Substitutions in a nanobody modelled against a Pseudomonas DUF6966 domain-containing protein

The target sequence is: MTFDVENSRAIRDVASQMIILLIDGGAGEWGRTLVLQVRNLDSDPESVASNILSMYSGMGSLNDVVLSKDGKILKKENDNLDDLRERLYQLCL

The starting nanobody, numbered sequentially like the target, is: QVQLQESGGGLVQAGGSLRLSCAASGRTDDVLAMGWFRQAPGKEREFVAAVLLFVDYIYNADSVKGRFTISRDNAKNTVSLQMNSLKPEDTAVYYCAASLNGERKPEKIDYWGQGTQVTVSS

Predicted structure:
């Protein structure tokens, strides 16, 4: 995959939307993890993409995150997160 | 460690304005959110406003929406709260808060300032 300004911008835009959802939905640790990766996007985009892809692996991974607030599952926000997770994965391939 | 220092509190008549500032120092790179809480006498500390530092996303409590504006000055590690159209019910000690994970519930805030009194007379 060739990384350029448009690809990096797309990753940053999708990740930023995900970060907000994660923080609002009780998954702030995942939000923080994603922020740390996006910080390095301009300097080492291939490493960042590889690190993000690894966040989708294993039990308790980014794929297992369910957004909730005050003990209630956030249906609409989880649907949005599902779409953003898929988009981010495809951008990092 | 992060240290937070509030300033700008005081006495003002209803309908007036105040601007609070919070200067952050120490290991601020790890902070995802900064914001303001307040505590009126006999009440629990409640959320007022916050900004997510890396995505510039702003949260406001419904009770202050349209009247209070939170902003940040990246060059000075400062978060400010412009408070307009003040009402007596805004009277409280205002606390600057910092969260490593972007939390907005008082029990999950990582760092607190010492607080600054805002008193709105009728």
């Amino acid at each position: 995959m060739t990384f350029d300004v448009e690809n990096s911008r797309a990753i940053r835009d999708v990740a930023s939307q995900m970060i907000i959802l994660l923080i609002d939905g009780g998954a702030g640790e995942w939000g923080r993890t994603l922020v740390l990766q996006v910080r390095n996007l301009d300097s080492d985009p291939e490493s960042v993409a590889s690190n993000i892809l690894s966040m989708y692996s294993g039990m308790g991974s980014l794929n297992d995150v369910v957004l909730s607030k005050d003990g209630k599952i956030l249906k609409k926000e989880n649907d949005n997160l599902d779409d953003l997770r898929e988009r981010l994965y495809q951008l990092c391939l | 460690q992060v240290q937070l220092q509030e300033s700008g509190g005081g006495l003002v008549q209803a309908g007036g304005s105040l601007r609070l500032s919070c200067a952050a120092s120490g290991r601020t790179d790890d902070v995802l959110a900064m914001g303001w809480f307040r505590q009126a006498p006999g009440k629990e500390r409640e959320f007022v406003a916050a900004v997510l530092l890396f995505v510039d996303y702003i949260y406001n409590a419904d009770s202050v929406k349209g009247r209070f504006t939170i902003s940040r000055d990246n060059a000075k590690n400062t978060v400010s709260l412009q408070m307009n159209s003040l009402k007596p019910e805004d009277t409280a000690v205002y606390y600057c808060a910092a969260s490593l994970n972007g939390e907005r519930k008082p029990e999950k805030i990582d760092y607190w300032g010492q607080g600054t009194q805002v008193t709105v007379s009728s």

Everything said here about structures and binding comes from computational prediction rather than measurement.

1. The first variant carries N101→S in CDR3, where the asparagine lies against target G28 and E29 and hydrogen-bonds to E29. The substitution is predicted to be harmless, with no clear gain, and the starting design remains the current lead. Serine only grazes target I23 and G28, which suggests that the lost hydrogen bond contributes little.

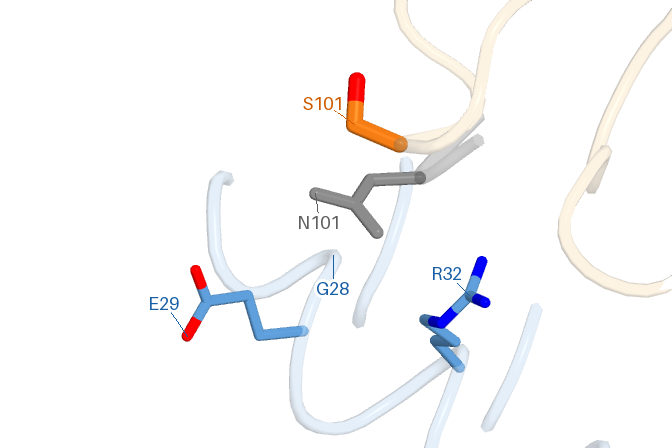
N101→S beside target G28, E29 and R32, with the old side chain gray, the new one orange and target residues blue. In every panel, a dashed line is a polar contact in that particular model; some don't hold up in repeat predictions, and the text doesn't count them.

2. L32→Y in CDR1 is paired with N101→H. The leucine rests on target I23, R32 and V35, and the asparagine on G28 and E29. The pair is predicted to impair binding severely and is dropped. No reliable pose emerges; either larger ring could crowd the interface, and their effects cannot be separated.

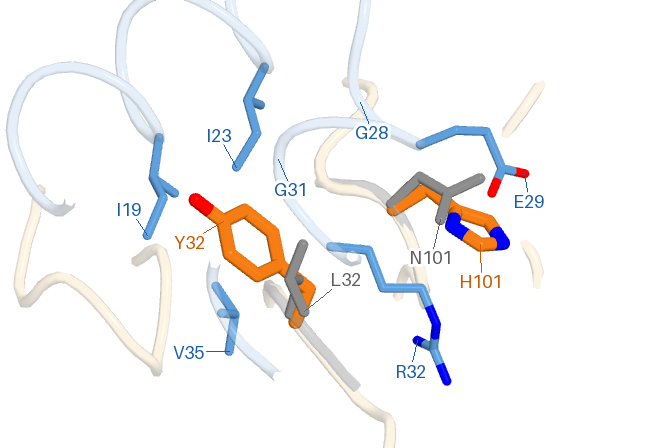
L32→Y and N101→H, overlaid on the earlier design's pose, near target I23, G28, E29, R32 and V35.

3. L32→Y now accompanies Y59→L in CDR2, replacing the leucine on target I23, R32 and V35 and a tyrosine that contacts and hydrogen-bonds to target D24. This variant is a far poorer predicted binder and is set aside. Its placement is uncertain. Leucine cannot supply the tyrosine's hydrogen bond, but bulk at binder position 32 may matter as well.

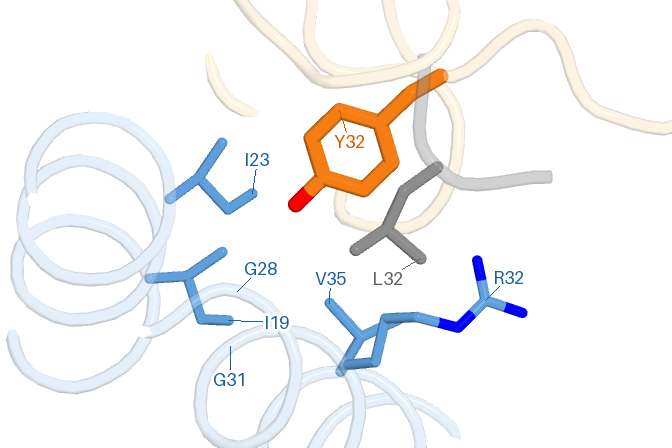
L32→Y among target I19, I23, R32 and V35.

4. L32→W and N101→L alter the binder residues facing target I23, R32 and V35, and G28 and E29, respectively. Together they are predicted to be very harmful, and neither is kept. The model cannot dock the variant convincingly. Tryptophan may be too large for the site, while leucine offers E29 no polar partner.

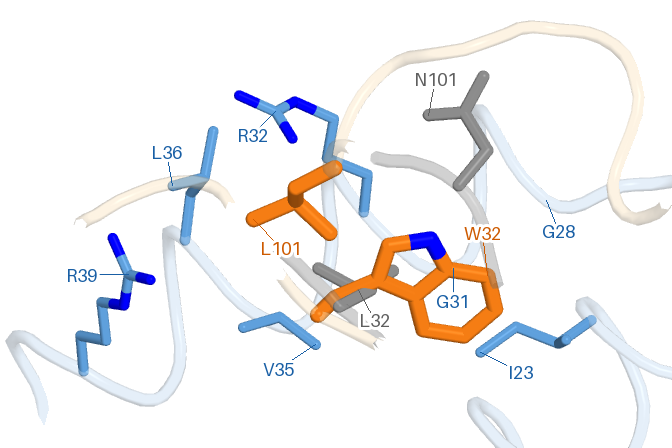
L32→W and N101→L, overlaid on the earlier design's pose, near target I23, G28, R32 and V35.

5. L32→F alone replaces the leucine lying on target I23, R32 and V35. It is predicted to impair binding, so the current lead stands. Once more there is no dependable pose. Phenylalanine is hydrophobic like leucine, so the likely difficulty is the size and rigidity of its ring against the target helices.

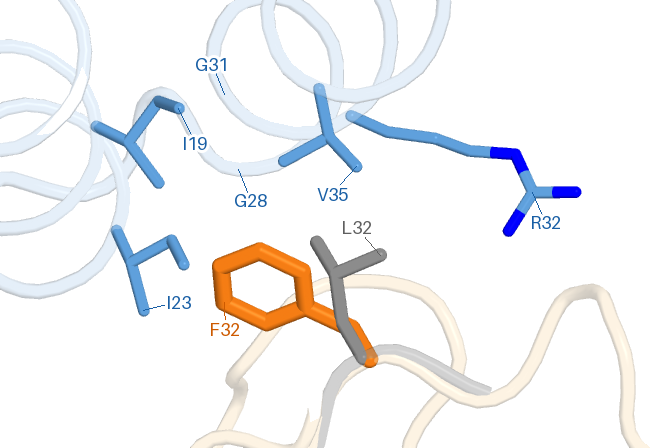
L32→F, overlaid on the earlier design's pose, near target I23, R32 and V35.

6. Y57→K changes a CDR2 tyrosine that leans on target I20. The substitution is predicted to improve binding, and this variant becomes the current lead. Lysine keeps the I20 contact, presumably through its hydrocarbon stem. No new salt bridge accounts for the gain, although a flexible chain may fit here more easily than a ring.

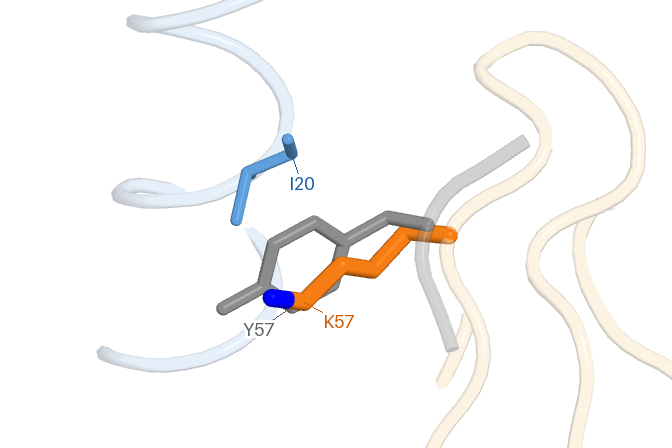
Y57→K next to target I20.

7. K57→F exchanges that lysine, in contact with target I20, for phenylalanine. The result is a poorer predicted binder, and lysine is retained. The ring still meets I20, but binder V55 loses its own contact with that residue. With both aromatic residues trailing lysine, a slender side chain appears to share I20 better.

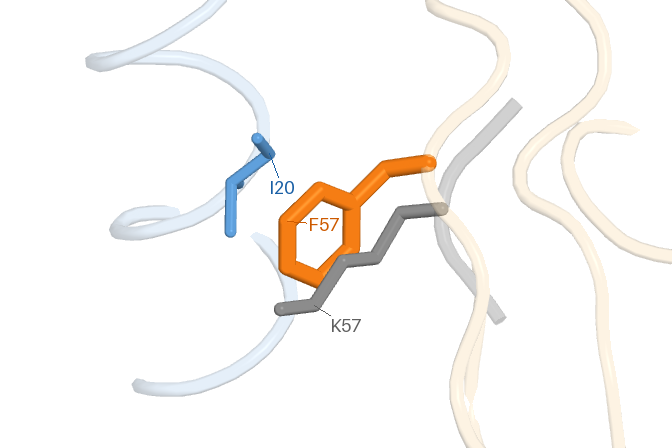
K57→F next to target I20.

8. L52→W in CDR2 is combined with E103→N in CDR3. The leucine sits on target I23, whereas the glutamate has no persistent contact. The combination is predicted to be strongly harmful and is discarded. No credible pose is found. Crowding by tryptophan at I23 is plausible, but neither substitution is tested alone.

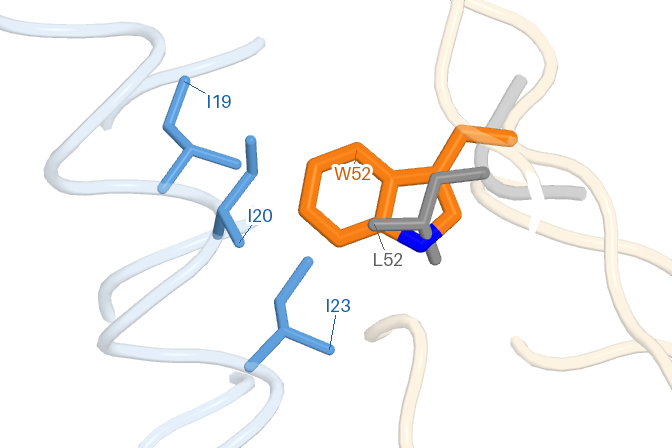
L52→W near target I19, I20 and I23.

9. L32→F returns, this time in the current lead containing K57, where the leucine touches target I23 and R32. It is predicted to impair binding greatly, and leucine stays. The pose is again unresolved, reinforcing the inference that binder position 32 has too little room for an aromatic ring.

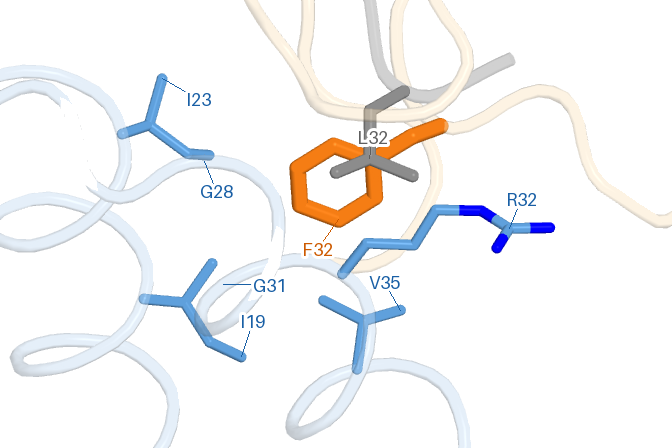
L32→F among target I19, I23, R32 and V35.

10. D29→E lengthens a CDR1 aspartate that only brushes target R39. The variant is an essentially equivalent predicted binder and is not adopted. The glutamate residue forms a backbone hydrogen bond to R39, but no salt bridge appears, so the longer reach of its charge seems to add nothing.

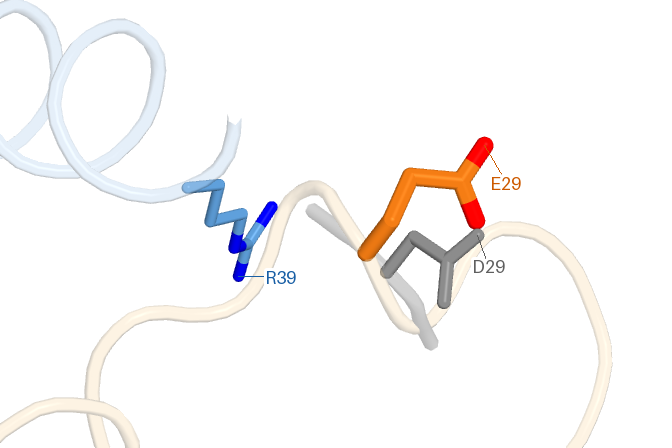
D29→E beside target R39.

11. L52→F and F54→L swap two CDR2 side chains. L52 contacts target I23, and F54 spreads over I19, V35, V38 and R39. The swap is predicted to impair binding sharply and is rejected. The variant has no trustworthy pose. Since composition is unchanged, shape probably matters: a ring may crowd I23, leucine may underfill the broader patch, or both.

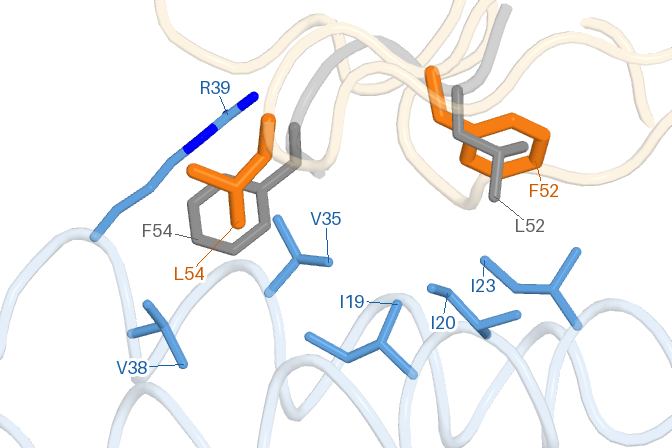
L52→F and F54→L near target I19, I23, V35, V38 and R39.

12. L32→Y is joined by E103→I, replacing the leucine on target I23 and R32 and a glutamate without a lasting contact. This is a much poorer predicted binder, leaving the current lead in place. Its position on the target is undetermined, as with every aromatic residue tried at binder position 32, so little can be inferred about the isoleucine.

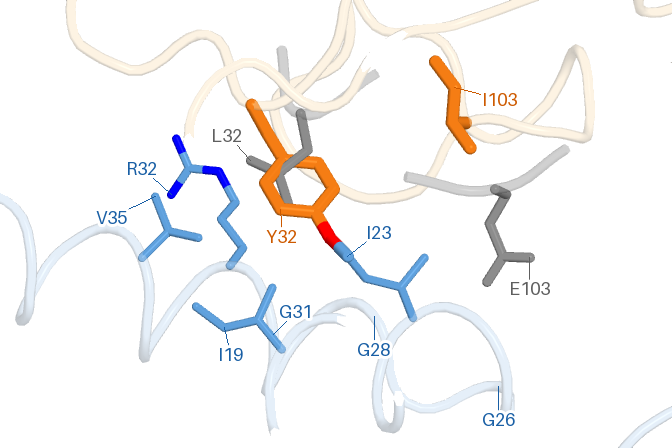
L32→Y and E103→I near target I23, G26, G28, R32 and V35.

13. L100→S and R104→S both fall in CDR3. The leucine scarcely reaches target R32; the arginine forms a salt bridge with target D24 while lying near the like-charged K69. The pair is predicted to be very harmful and is not carried forward. S100 makes a backbone hydrogen bond to R32, but S104 has no stable contact. Binder D30 also loses its packing and backbone hydrogen bond with R32, and binder N101 leaves G28. Loss of the D24 salt bridge is a likely cause, though it is not isolated.

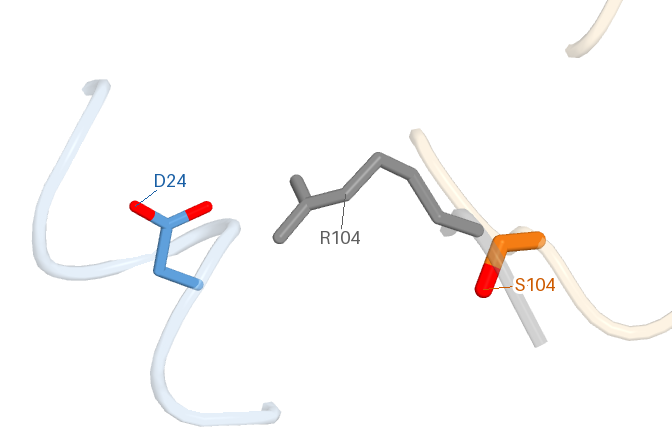
R104→S beside target D24.

14. L100→V is combined with P106→E in CDR3. The leucine is in marginal contact with target R32, and the proline has no regular partner. These substitutions are predicted to be helpful, and both enter the current lead. Valine settles against R32, while E106 makes no steady contact. Binder E103 now lies on target G28 and hydrogen-bonds to its backbone, binder R104 is no longer close to target K69, and binder D30 stops packing against R32. The loop appears to reseat itself, which either substitution could bring about.

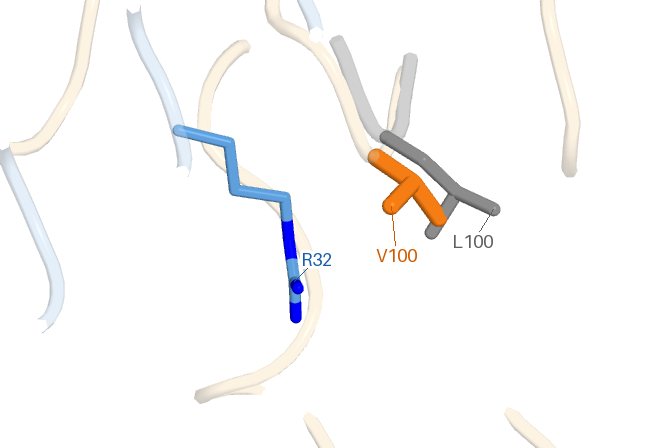
L100→V beside target R32.

15. L32→P replaces a leucine that now rests on target R32 and V35. Proline is predicted to impair binding and is not retained. It hardly reaches R32, and although binder V55 gains target I19, binder V100 loses R32 and E103 loses both interactions with G28. Proline's constrained backbone may distort CDR1 and unsettle the adjacent CDR3.

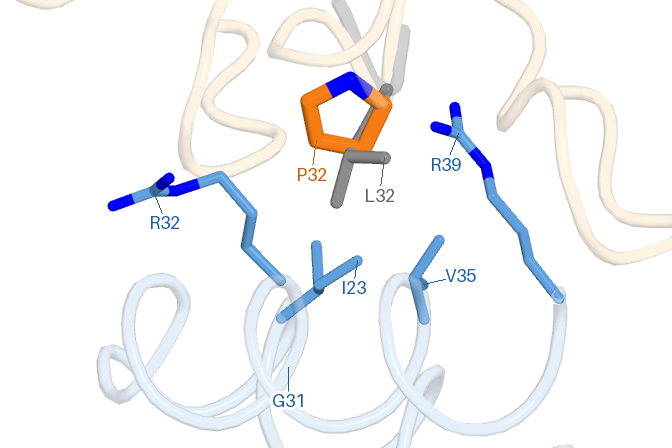
L32→P among target I23, R32, V35 and R39.

16. L32→E and M34→V alter two CDR1 residues, the leucine on target R32 and V35 and a methionine with no consistent contact. The variant is a better predicted binder and becomes the current lead. Glutamate touches I23, R32 and V35 only lightly, and V34 has no steady target contact. Binder D29 gains a backbone hydrogen bond to R32 and V55 reaches I19, while binder D30 loses its salt bridge with R32 and V100 its packing there. These contacts do not clearly explain the gain. A flexible acid may suit the neighbourhood of R32, or valine may adjust the loop from within.

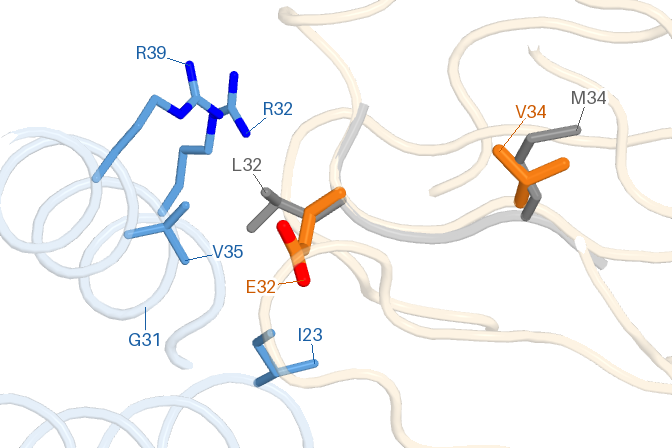
L32→E and M34→V near target I23, R32, V35 and R39.

17. E103→Y replaces the glutamate that lies on target G28 and hydrogen-bonds to its backbone. It is predicted to improve binding and is kept. Tyrosine covers target G26, G28 and E29, hydrogen-bonding to the backbones of both glycines and to E29, although binder R104 again approaches target K69. Glycines leave the backbone exposed, which probably suits a flat ring with a polar tip, and removing a negative charge near E29 may also help.

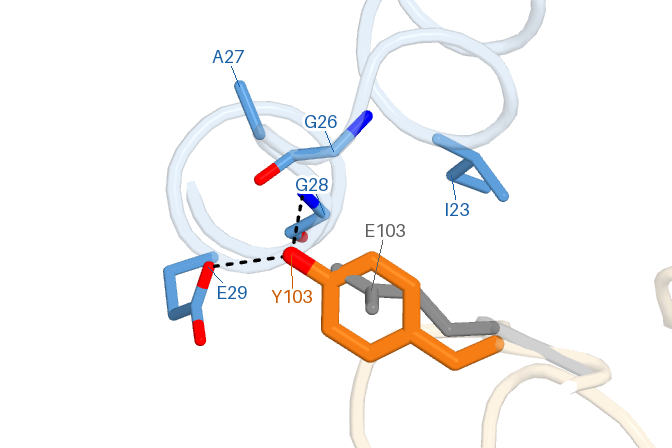
E103→Y against target G26, A27, G28 and E29.

The last variant is the best overall. It carries L32→E, M34→V, Y57→K, L100→V, E103→Y and P106→E, has a confidently modelled interface, and is a far better predicted binder than the starting design. Its sequence is: QVQLQESGGGLVQAGGSLRLSCAASGRTDDVEAVGWFRQAPGKEREFVAAVLLFVDKIYNADSVKGRFTISRDNAKNTVSLQMNSLKPEDTAVYYCAASVNGYRKEEKIDYWGQGTQVTVSS

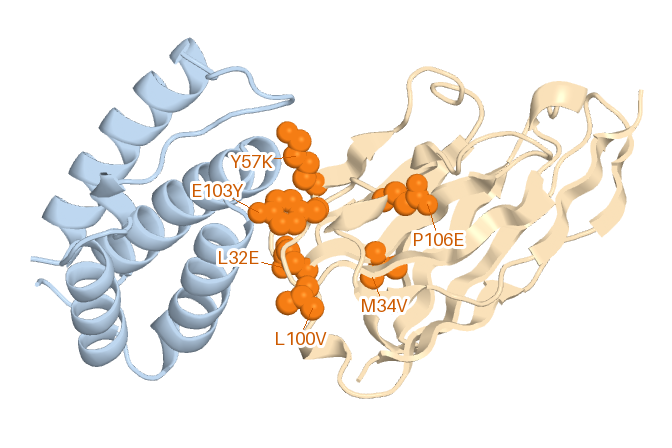
The final complex, with the target pale blue, the binder pale orange and side chains that differ from the start shown as orange spheres.

For this target, the predictions favor a hydrophobic CDR2 fitted to the helical surface: binder L52 on target I23, F54 across I19, V35, V38 and R39, and V55 on S16, I19 and I20, with a flexible lysine at binder position 57 sharing I20. Polar contacts surround this patch. Binder Y59 hydrogen-bonds to target D24, and binder R104 and K105 form salt bridges with target D24 and D70; these are retained throughout the leads, although none is tested alone. Tyrosine at binder position 103 suits the exposed backbone around target G26 and G28, whereas position 101 tolerates serine and position 29, which contacts the target through its backbone, accepts either acid.

The predictions argue most clearly against aromatic residues or proline at binder position 32, where leucine is accommodated, as is glutamate alongside V34. They also disfavor rings at position 57 and, on the weaker evidence of paired substitutions, enlarging L52, shrinking F54 or removing the binder's polar partners for target D24.